Shaping a nanobody against a bacterial antibiotic biosynthesis monooxygenase

The surface covered by this nanobody had two parts: a helical face mixing charged and greasy side chains, and an adjoining stretch of largely nonpolar β-sheet. All structures and outcomes described here came from computation, and experiments might tell a different story.

The target was a bacterial antibiotic biosynthesis monooxygenase with this sequence: MIHVTATAYIVKGRRQEFIREFNANIPNVLTEKGCIQYIPTVDLVSGIERQIPPEEDTVVIIEQWKTIEDLEKHLVAPHMLEYRERVKDLVRSAELRITTSQLNSENA

The binder, a 116-residue nanobody, started as: QVQLVESGGGLVQPRGSLRLSCAASGFDFRSYAMSWYRQAPGKEREMVSTIFAVTGSTNYSDSVKGRFTISRDNAKNTVYLHMNSLKPEDTAVYYCNAALFFRSPWGQGTQVTVSS

The predicted pose of the binder on its target:
Amino acid sequence: MIHVTATAYIVKGRRQEFIREFNANIPNVLTEKGCIQYIPTVDLVSGIERQIPPEEDTVVIIEQWKTIEDLEKHLVAPHMLEYRERVKDLVRSAELRITTSQLNSENA
Amino acid sequence: QVQLVESGGGLVQPRGSLRLSCAASGFDFRSYAMSWYRQAPGKEREMVSTIFAVTGSTNYSDSVKGRFTISRDNAKNTVYLHMNSLKPEDTAVYYCNAALFFRSPWGQGTQVTVSS
Repeated sequence: MIHVTATAYIVKGRRQEFIREFNANIPNVLTEKGCIQYIPTVDLVSGIERQIPPEEDTVVIIEQWKTIEDLEKHLVAPHMLEYRERVKDLVRSAELRITTSQLNSENA
Repeated sequence: QVQLVESGGGLVQPRGSLRLSCAASGFDFRSYAMSWYRQAPGKEREMVSTIFAVTGSTNYSDSVKGRFTISRDNAKNTVYLHMNSLKPEDTAVYYCNAALFFRSPWGQGTQVTVSS
């Protein structure tokens, strides 16, 4: 079980444009082998102490994949190539955190 | 800036061999899948082969299985396509592609022509 948190830093004022392109691609991604979760999110003003200050020009993408092989195949899928061409001028940079489940881990 | 530079194309006789190279720079090469695509005149660009970064596994289109071999050299930031048993149908411009997270940059291409 592979978990991905991808933070996309968007060009100022273009976040909704990015979200539209992202949402248009979701139906394609949800048909991929091993895709469990594929969700764009934005910061919520919660008032909860210790929340990192909300940012207007970011999108946090929450993903879950059965295997690393499924994630790798996702990254080269034809619809992903098309999607990237549509968003290439909208994203300034991105960070990925890729983690694996420790549920029922020997050390847990 | 990301750069992908293909080389090694040329004119070759049927059943001949070529090795294509794609030199990459401007990103962490070892972290990303690299692919070869080709486009013949009047046709859509099609996937030829992919080499994955994490698993190291390879994938081939049916039209090239058993004849082409993809490999990578992470020390040289280079991906290769070894083409054997070439056919006239393999005539195309061959492009290198890197599947970055929010971009999929392409090289300028290298021409492969298979003729008698």

Numbering runs sequentially along each chain and follows no antibody scheme. At the start, the binder's CDR2 loop lay against the target's helical face around Glu72, while CDR3 hydrogen-bonded to target Arg84 and reached the sheet with Phe101 and Phe102. Each candidate was built from the best design so far and compared with it.

The first candidate put leucine in place of Phe102 and was strongly disfavored by the calculation. This CDR3 ring had nestled among target Ala8, Phe18, Ile61, Tyr83, Val91 and Ala94. The variant had no reliable pose, perhaps because leucine filled too little of that pocket in this arrangement.

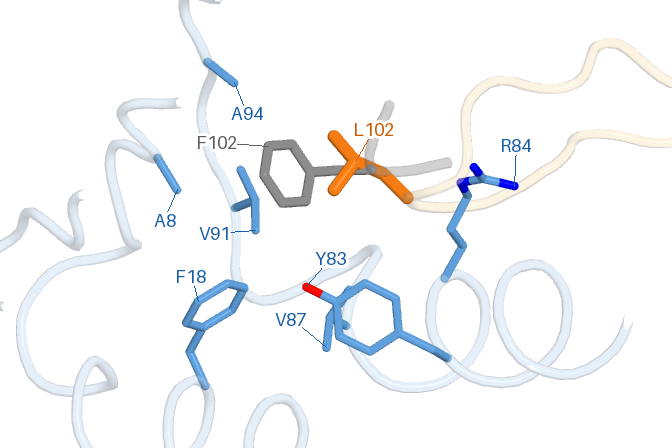
Leucine in place of Phe102, overlaid on the earlier pose near target Phe18, Tyr83 and Val91, with the old side chain gray, the new one orange and target residues blue. The close-ups each come from a single predicted structure, whose polar contacts are dashed; only those that persist from model to model count as bonds in the text.

With aspartate in place of Thr55, serine in place of Phe101 and glycine in place of Ser104, the next candidate came out far behind in the prediction. Thr55 had hydrogen-bonded to target Glu72, Ser104 had done so to Arg84, and Phe101 had touched Ala6, Leu75 and Leu96. No dependable complex emerged. The swaps removed a ring and a hydroxyl and brought an acid near glutamates, any of which could have mattered.

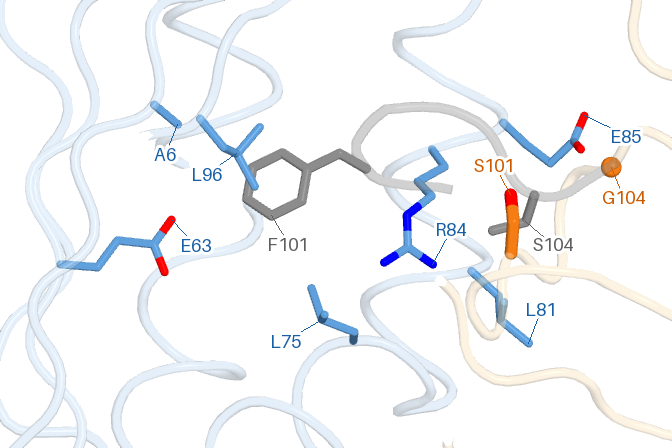
Serine at 101 and glycine at 104, overlaid on the earlier pose near target Leu75, Arg84 and Leu96.

Tyrosine in place of Ala53, histidine in place of Asn97 and phenylalanine in place of Ala99 had a strongly negative predicted effect. The backbone of Ala53 had bonded to target Glu72, while the two CDR3 residues only grazed the helical face. All three replacements were larger, so crowding may explain why the model could not place the binder with certainty.

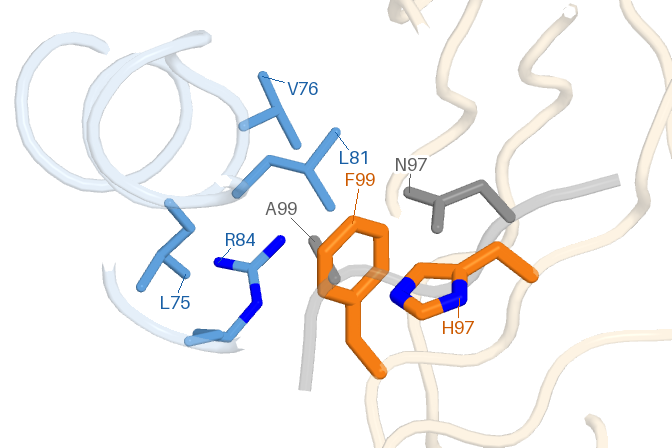
Phenylalanine at 99 and histidine at 97, with target Leu75, Val76, Leu81 and Arg84.

Valine in place of both Phe52 and Leu100, with tryptophan in place of Phe101, was predicted to impair binding severely. Phe52 had covered target Glu72, Lys73 and Val76, and the backbones of residues 100 and 101 had held Arg84. With no trustworthy pose, the loss of the CDR2 ring could not be separated from the reshaping of CDR3.

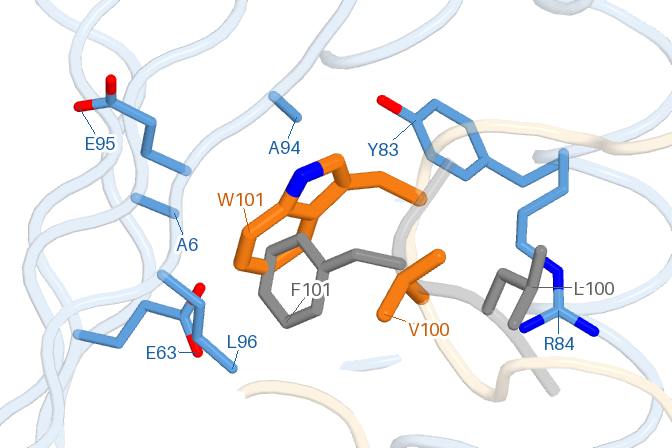
Tryptophan at 101 and valine at 100, with target Ala6, Glu63, Arg84 and Leu96.

Phenylalanine in place of Ala99, now alone, was heavily disfavored by the calculation. Alanine had brushed target Leu75, Val76 and Arg84, and this one swap left the binding mode unresolved. A light contact evidently need not mean that there is room for a ring.

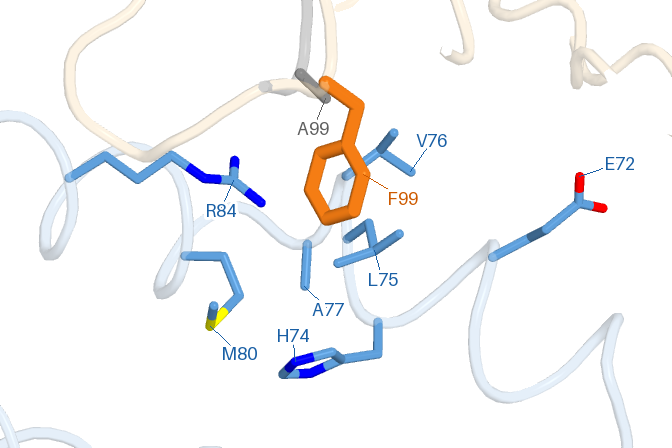
Phenylalanine at 99, overlaid on the earlier pose near target Leu75, Val76 and Arg84.

Aspartate in place of Ala33, with leucine in place of both Phe52 and Arg103, was predicted to be very harmful. Ala33 in CDR1 had sat at the edge of target Val76, and Arg103 near Arg84 and Lys88. The model settled on no pose. A charge beside nonpolar Val76 and the loss of the ring at 52 were both plausible costs.

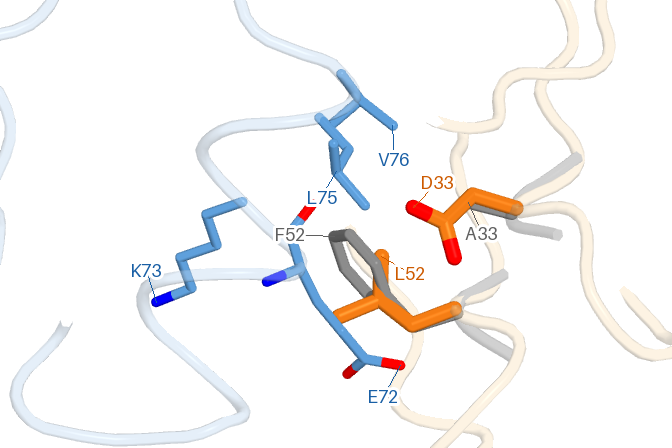
Leucine at 52 and aspartate at 33, overlaid on the earlier pose near target Glu72, Lys73 and Val76.

Isoleucine in place of Ala33, tyrosine in place of Phe52 and serine in place of Leu100 came out far ahead in the prediction. Where alanine had only skimmed target Val76, isoleucine pressed against Glu72, Leu75 and Val76. Tyr52 kept the old ring's partners, and Ser100 kept the backbone bond to Arg84. CDR3 also shifted: Phe101 gained target Val4, and Phe102 left Ala8 and Phe18 and reached Leu96. Framework Tyr37 lost touch with target Leu81. Better filling of the greasy helical patch was a likely contribution, though no swap was tested alone. All three were carried forward in the new best design so far.

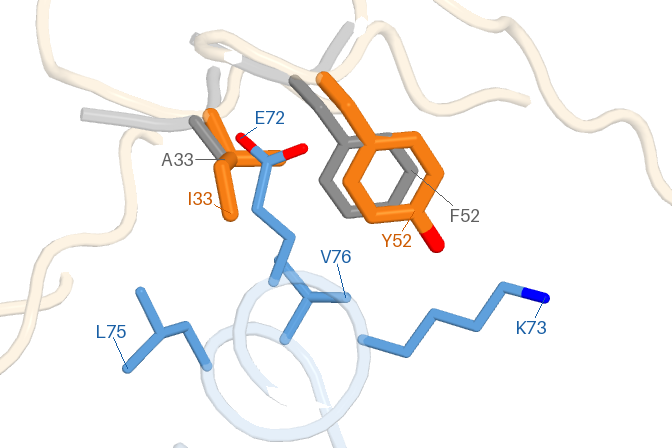
Tyrosine at 52 and isoleucine at 33, with target Glu72, Lys73, Leu75 and Val76.

Alanine in place of Ser100, leucine in place of Phe101 and tryptophan in place of Phe102 fell far behind in the prediction. Ala100 still bonded to target Arg84 through its backbone, but Leu101 lost its own bond there and kept only Leu96 from a set that had included Val4, Leu71 and Leu75. Trp102 left Ala6 and Leu96 to lie along Val91 through Ala94. The loop appeared less deeply seated.

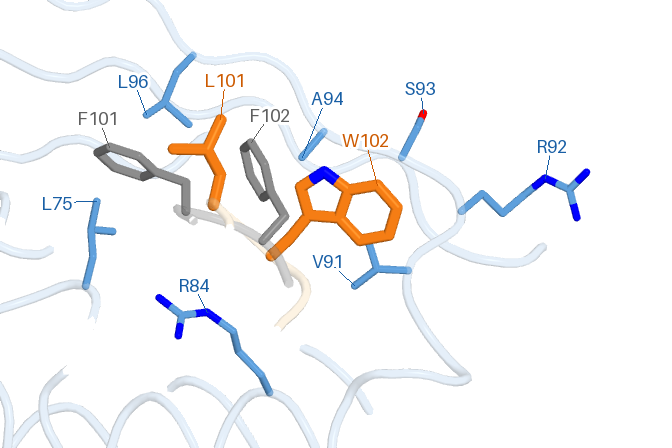
Leucine at 101 and tryptophan at 102, with target Leu75, Arg84, Ala94 and Leu96.

For histidine in place of Thr55 and isoleucine in place of Asn97, the predicted effect was sharply negative. His55 still touched target Glu69 but lacked threonine's hydrogen bonds to Glu72. Nearby, Ala53 lost its bond to Glu72 and Val54 its contact with Ile68, while Ile97 remained marginal. A broader loosening of CDR2 may have outweighed the packing gained elsewhere.

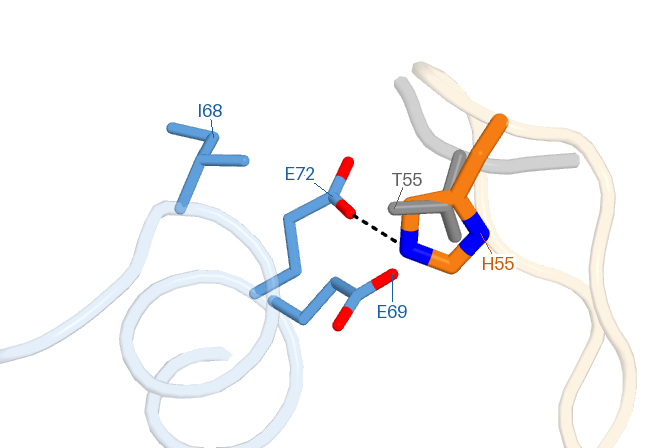
Histidine at 55, with target Ile68, Glu69 and Glu72.

Leucine in place of Tyr52 and asparagine in place of Ser104 were disfavored by the calculation. Asn104 preserved the hydrogen bond to target Arg84 and added packing there and on Leu81. Leu52, however, gave up Lys73 and Val76 and reached Glu69, suggesting that it covered the helix less well than a flat ring.

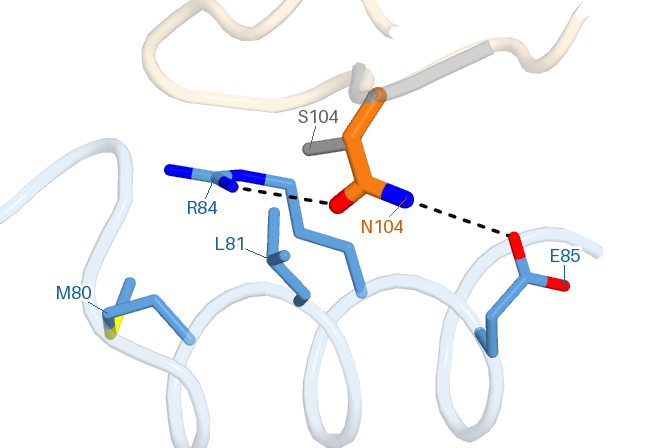
Asparagine at 104, with target Met80, Leu81, Arg84 and Glu85.

Lysine in place of Tyr52, methionine in place of Val54 and arginine in place of Ala99 were predicted to impair binding greatly. Tyr52 and Val54 had together covered target Ile68, Glu72, Lys73 and Val76. No credible pose remained, although the new positive charges would have been introduced near target Lys73 and Arg84, where repulsion was possible.

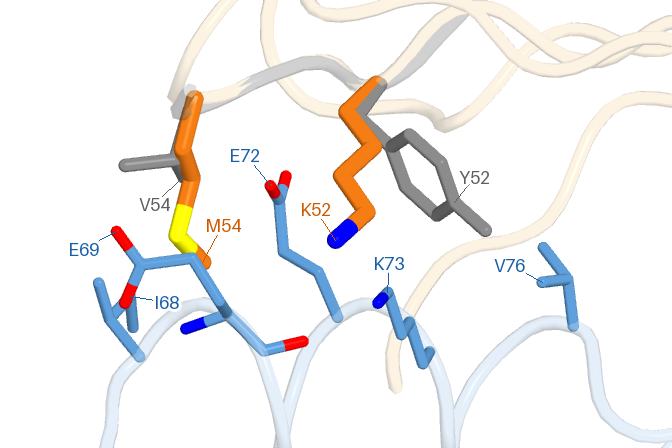
Methionine at 54 and lysine at 52, overlaid on the earlier pose near target Ile68, Glu72 and Lys73.

Phenylalanine in place of Tyr52, aspartate in place of Asn97 and alanine in place of Ser100 came out far behind in the prediction. The binder's placement became uncertain, and the old contacts offered little explanation. Phenylalanine had earlier touched the same target residues as tyrosine, Asn97 only grazed Leu81, and alanine had already proved able to keep the backbone bond to Arg84.

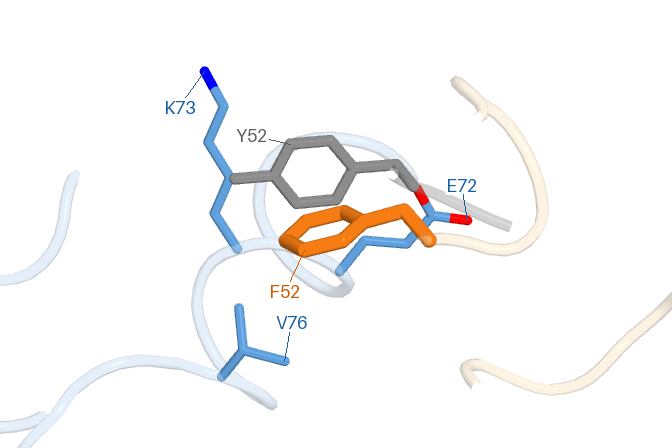
Phenylalanine at 52, with target Glu72, Lys73 and Val76.

Tyrosine in place of Arg103 was predicted to be harmful. Both side chains made only glancing contact with target Arg84, so the contacts did not account for the difference.

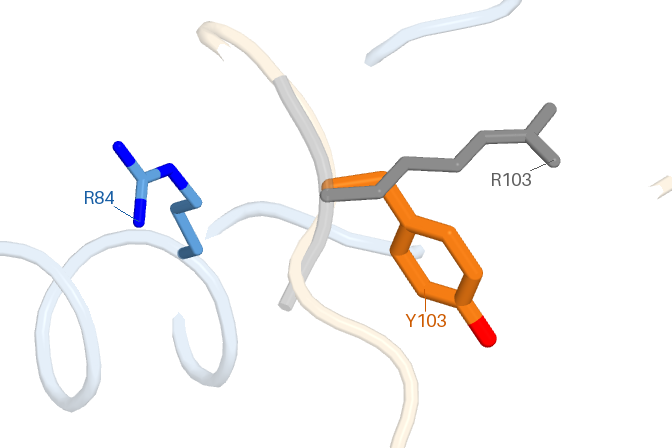
Tyrosine at 103, with target Arg84.

Tyrosine in place of both Thr55 and Phe101 was favored by the calculation. Tyr55 gave up the hydrogen bonds to target Glu72 but lay against Ile68 as well as Glu69. Tyr101 retained Leu75, Leu96 and the backbone bond to Arg84, traded Val4 and Leu71 for Ala6 and Glu63, and formed a hydrogen bond to Glu63. A ring tipped with a hydroxyl plausibly suited a greasy site containing an acid, though the two swaps shared the credit. Phe102 lost contact with Leu96. Both tyrosines were kept in the best design so far.

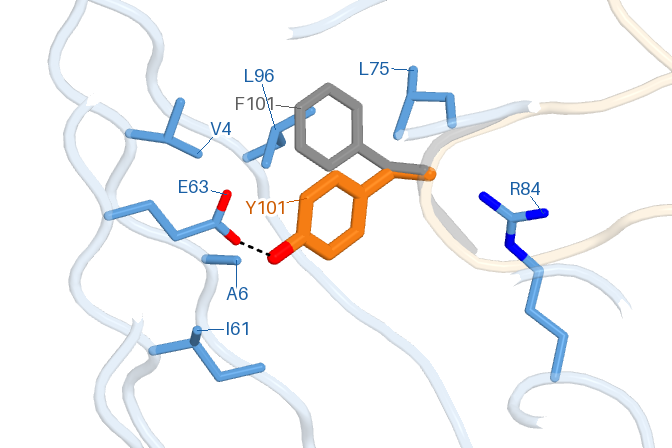
Tyrosine at 101, with target Ala6, Glu63, Leu75, Arg84 and Leu96.

Leucine in place of Tyr52 and glutamate in place of Arg103 had a large negative predicted effect. Leu52 again exchanged target Val76 for Glu69, this time keeping Lys73, and Tyr55 lost Glu69. Glu103 gained no salt bridge to nearby Arg84. Poorer coverage of the helix and the charge reversal could each have contributed.

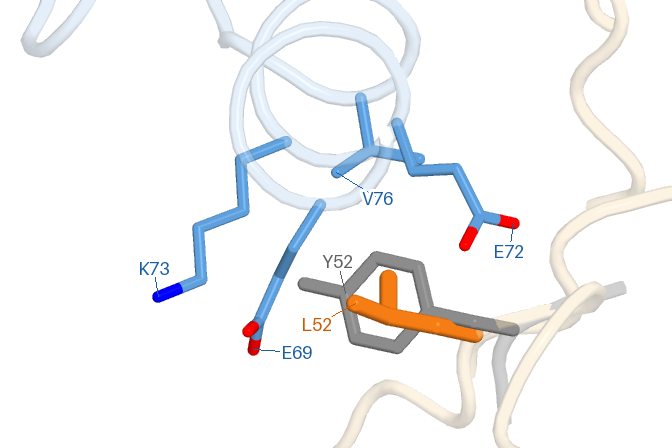
Leucine at 52, with target Glu69, Glu72, Lys73 and Val76.

Leucine in place of Phe102, tried on this altered background, was predicted to improve binding. By now the ring rested only on target Ala94, whereas leucine reached Val91, Ser93 and Ala94, although Tyr101 lost Leu75. The same swap had been strongly disfavored when phenylalanine filled a deeper pocket. Once the loop had shifted, a smaller branched side chain apparently fitted the strand better. This candidate became the best design so far.

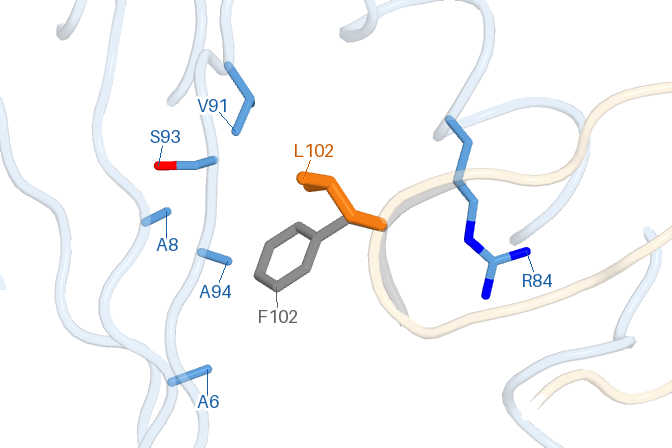
Leucine at 102, with target Val91, Ser93 and Ala94.

Leucine in place of Ala99, proline in place of Ser100 and alanine in place of Tyr101 were strongly disfavored by the calculation. No convincing complex formed. The swaps added bulk at 99, constrained a backbone that bonded to target Arg84, and removed the ring that reached Ala6, Glu63 and Leu96.

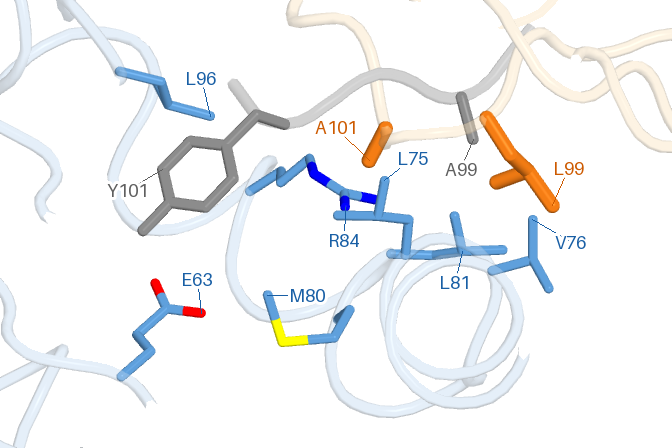
Alanine at 101 and leucine at 99, overlaid on the earlier pose near target Glu63, Leu75 and Arg84.

Leucine in place of both Tyr52 and Tyr101, with glycine in place of Arg103, was predicted to be very harmful. Arg103 had by this stage acquired a hydrogen bond to the backbone of target Val91. The pose became unreliable, consistent with losing that side chain along with an aromatic anchor on each part of the site.

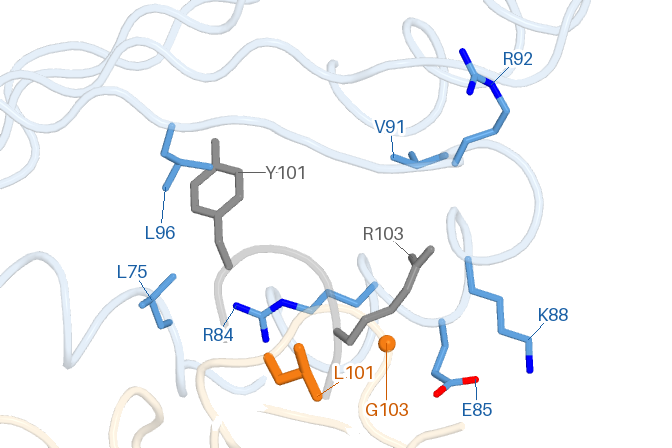
Leucine at 101 and glycine at 103, overlaid on the earlier pose near target Arg84, Val91 and Leu96.

Glutamine in place of Leu102 and aspartate in place of Arg103 came out far behind in the prediction. Gln102 bonded to the backbone of target Ala94 but packed only against Ser93, and Asp103 lost the bond to Val91. Tyr101 regained Leu75, yet the gains apparently could not repay the lost nonpolar contact and the missing arginine.

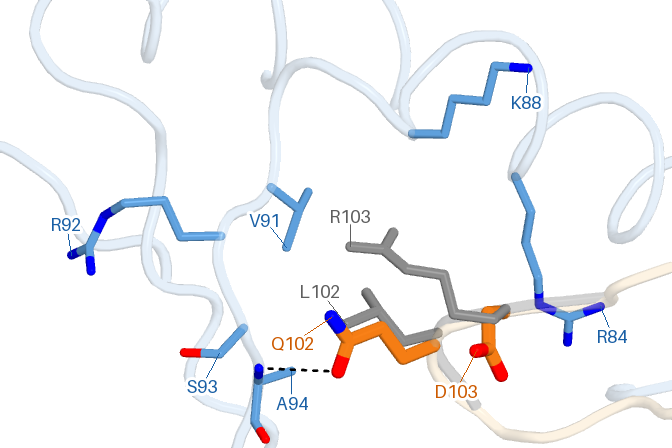
Glutamine at 102 and aspartate at 103, with target Arg84, Val91, Ser93 and Ala94.

The best design overall carried Ile33, Tyr52, Tyr55, Ser100, Tyr101 and Leu102. It came out far ahead of the start in the prediction, with a confidently modelled interface, and its sequence was: QVQLVESGGGLVQPRGSLRLSCAASGFDFRSYIMSWYRQAPGKEREMVSTIYAVYGSTNYSDSVKGRFTISRDNAKNTVYLHMNSLKPEDTAVYYCNAASYLRSPWGQGTQVTVSS

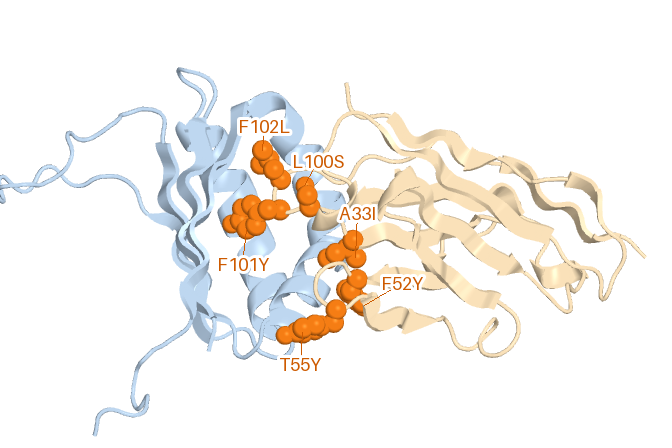
The whole final complex, with the target pale blue, the binder pale orange and the side chains that differ from the start shown as orange spheres.

On the helical face, the predictions favored nonpolar coverage around a hydrogen-bonded core. Binder Ile33 covered target Leu75 and Val76, Tyr52 spanned Glu72, Lys73 and Val76, and Tyr55 lay over Ile68 and Glu69, while the backbones of Ala53 and Val54 held Glu72. Target Arg84 was met by the backbones of binder Ser100 and Tyr101 and by Ser104, and framework Trp106 rested on target Leu81. Toward the sheet, the predictions favored tyrosine at binder position 101 to pair with target Glu63, arginine at 103 to reach the backbone of Val91, and a hydrophobic residue at 102 whose best size depended on how the loop sat.

The predictions disfavored bulk at binder position 99 and every candidate that removed the ring at 52 or 101, replaced Arg103 or introduced an acid. Most of those swaps came in groups, so the firmest warnings concerned the ones tested alone: phenylalanine at 99, tyrosine at 103, and leucine at 102 while the original ring still filled its pocket.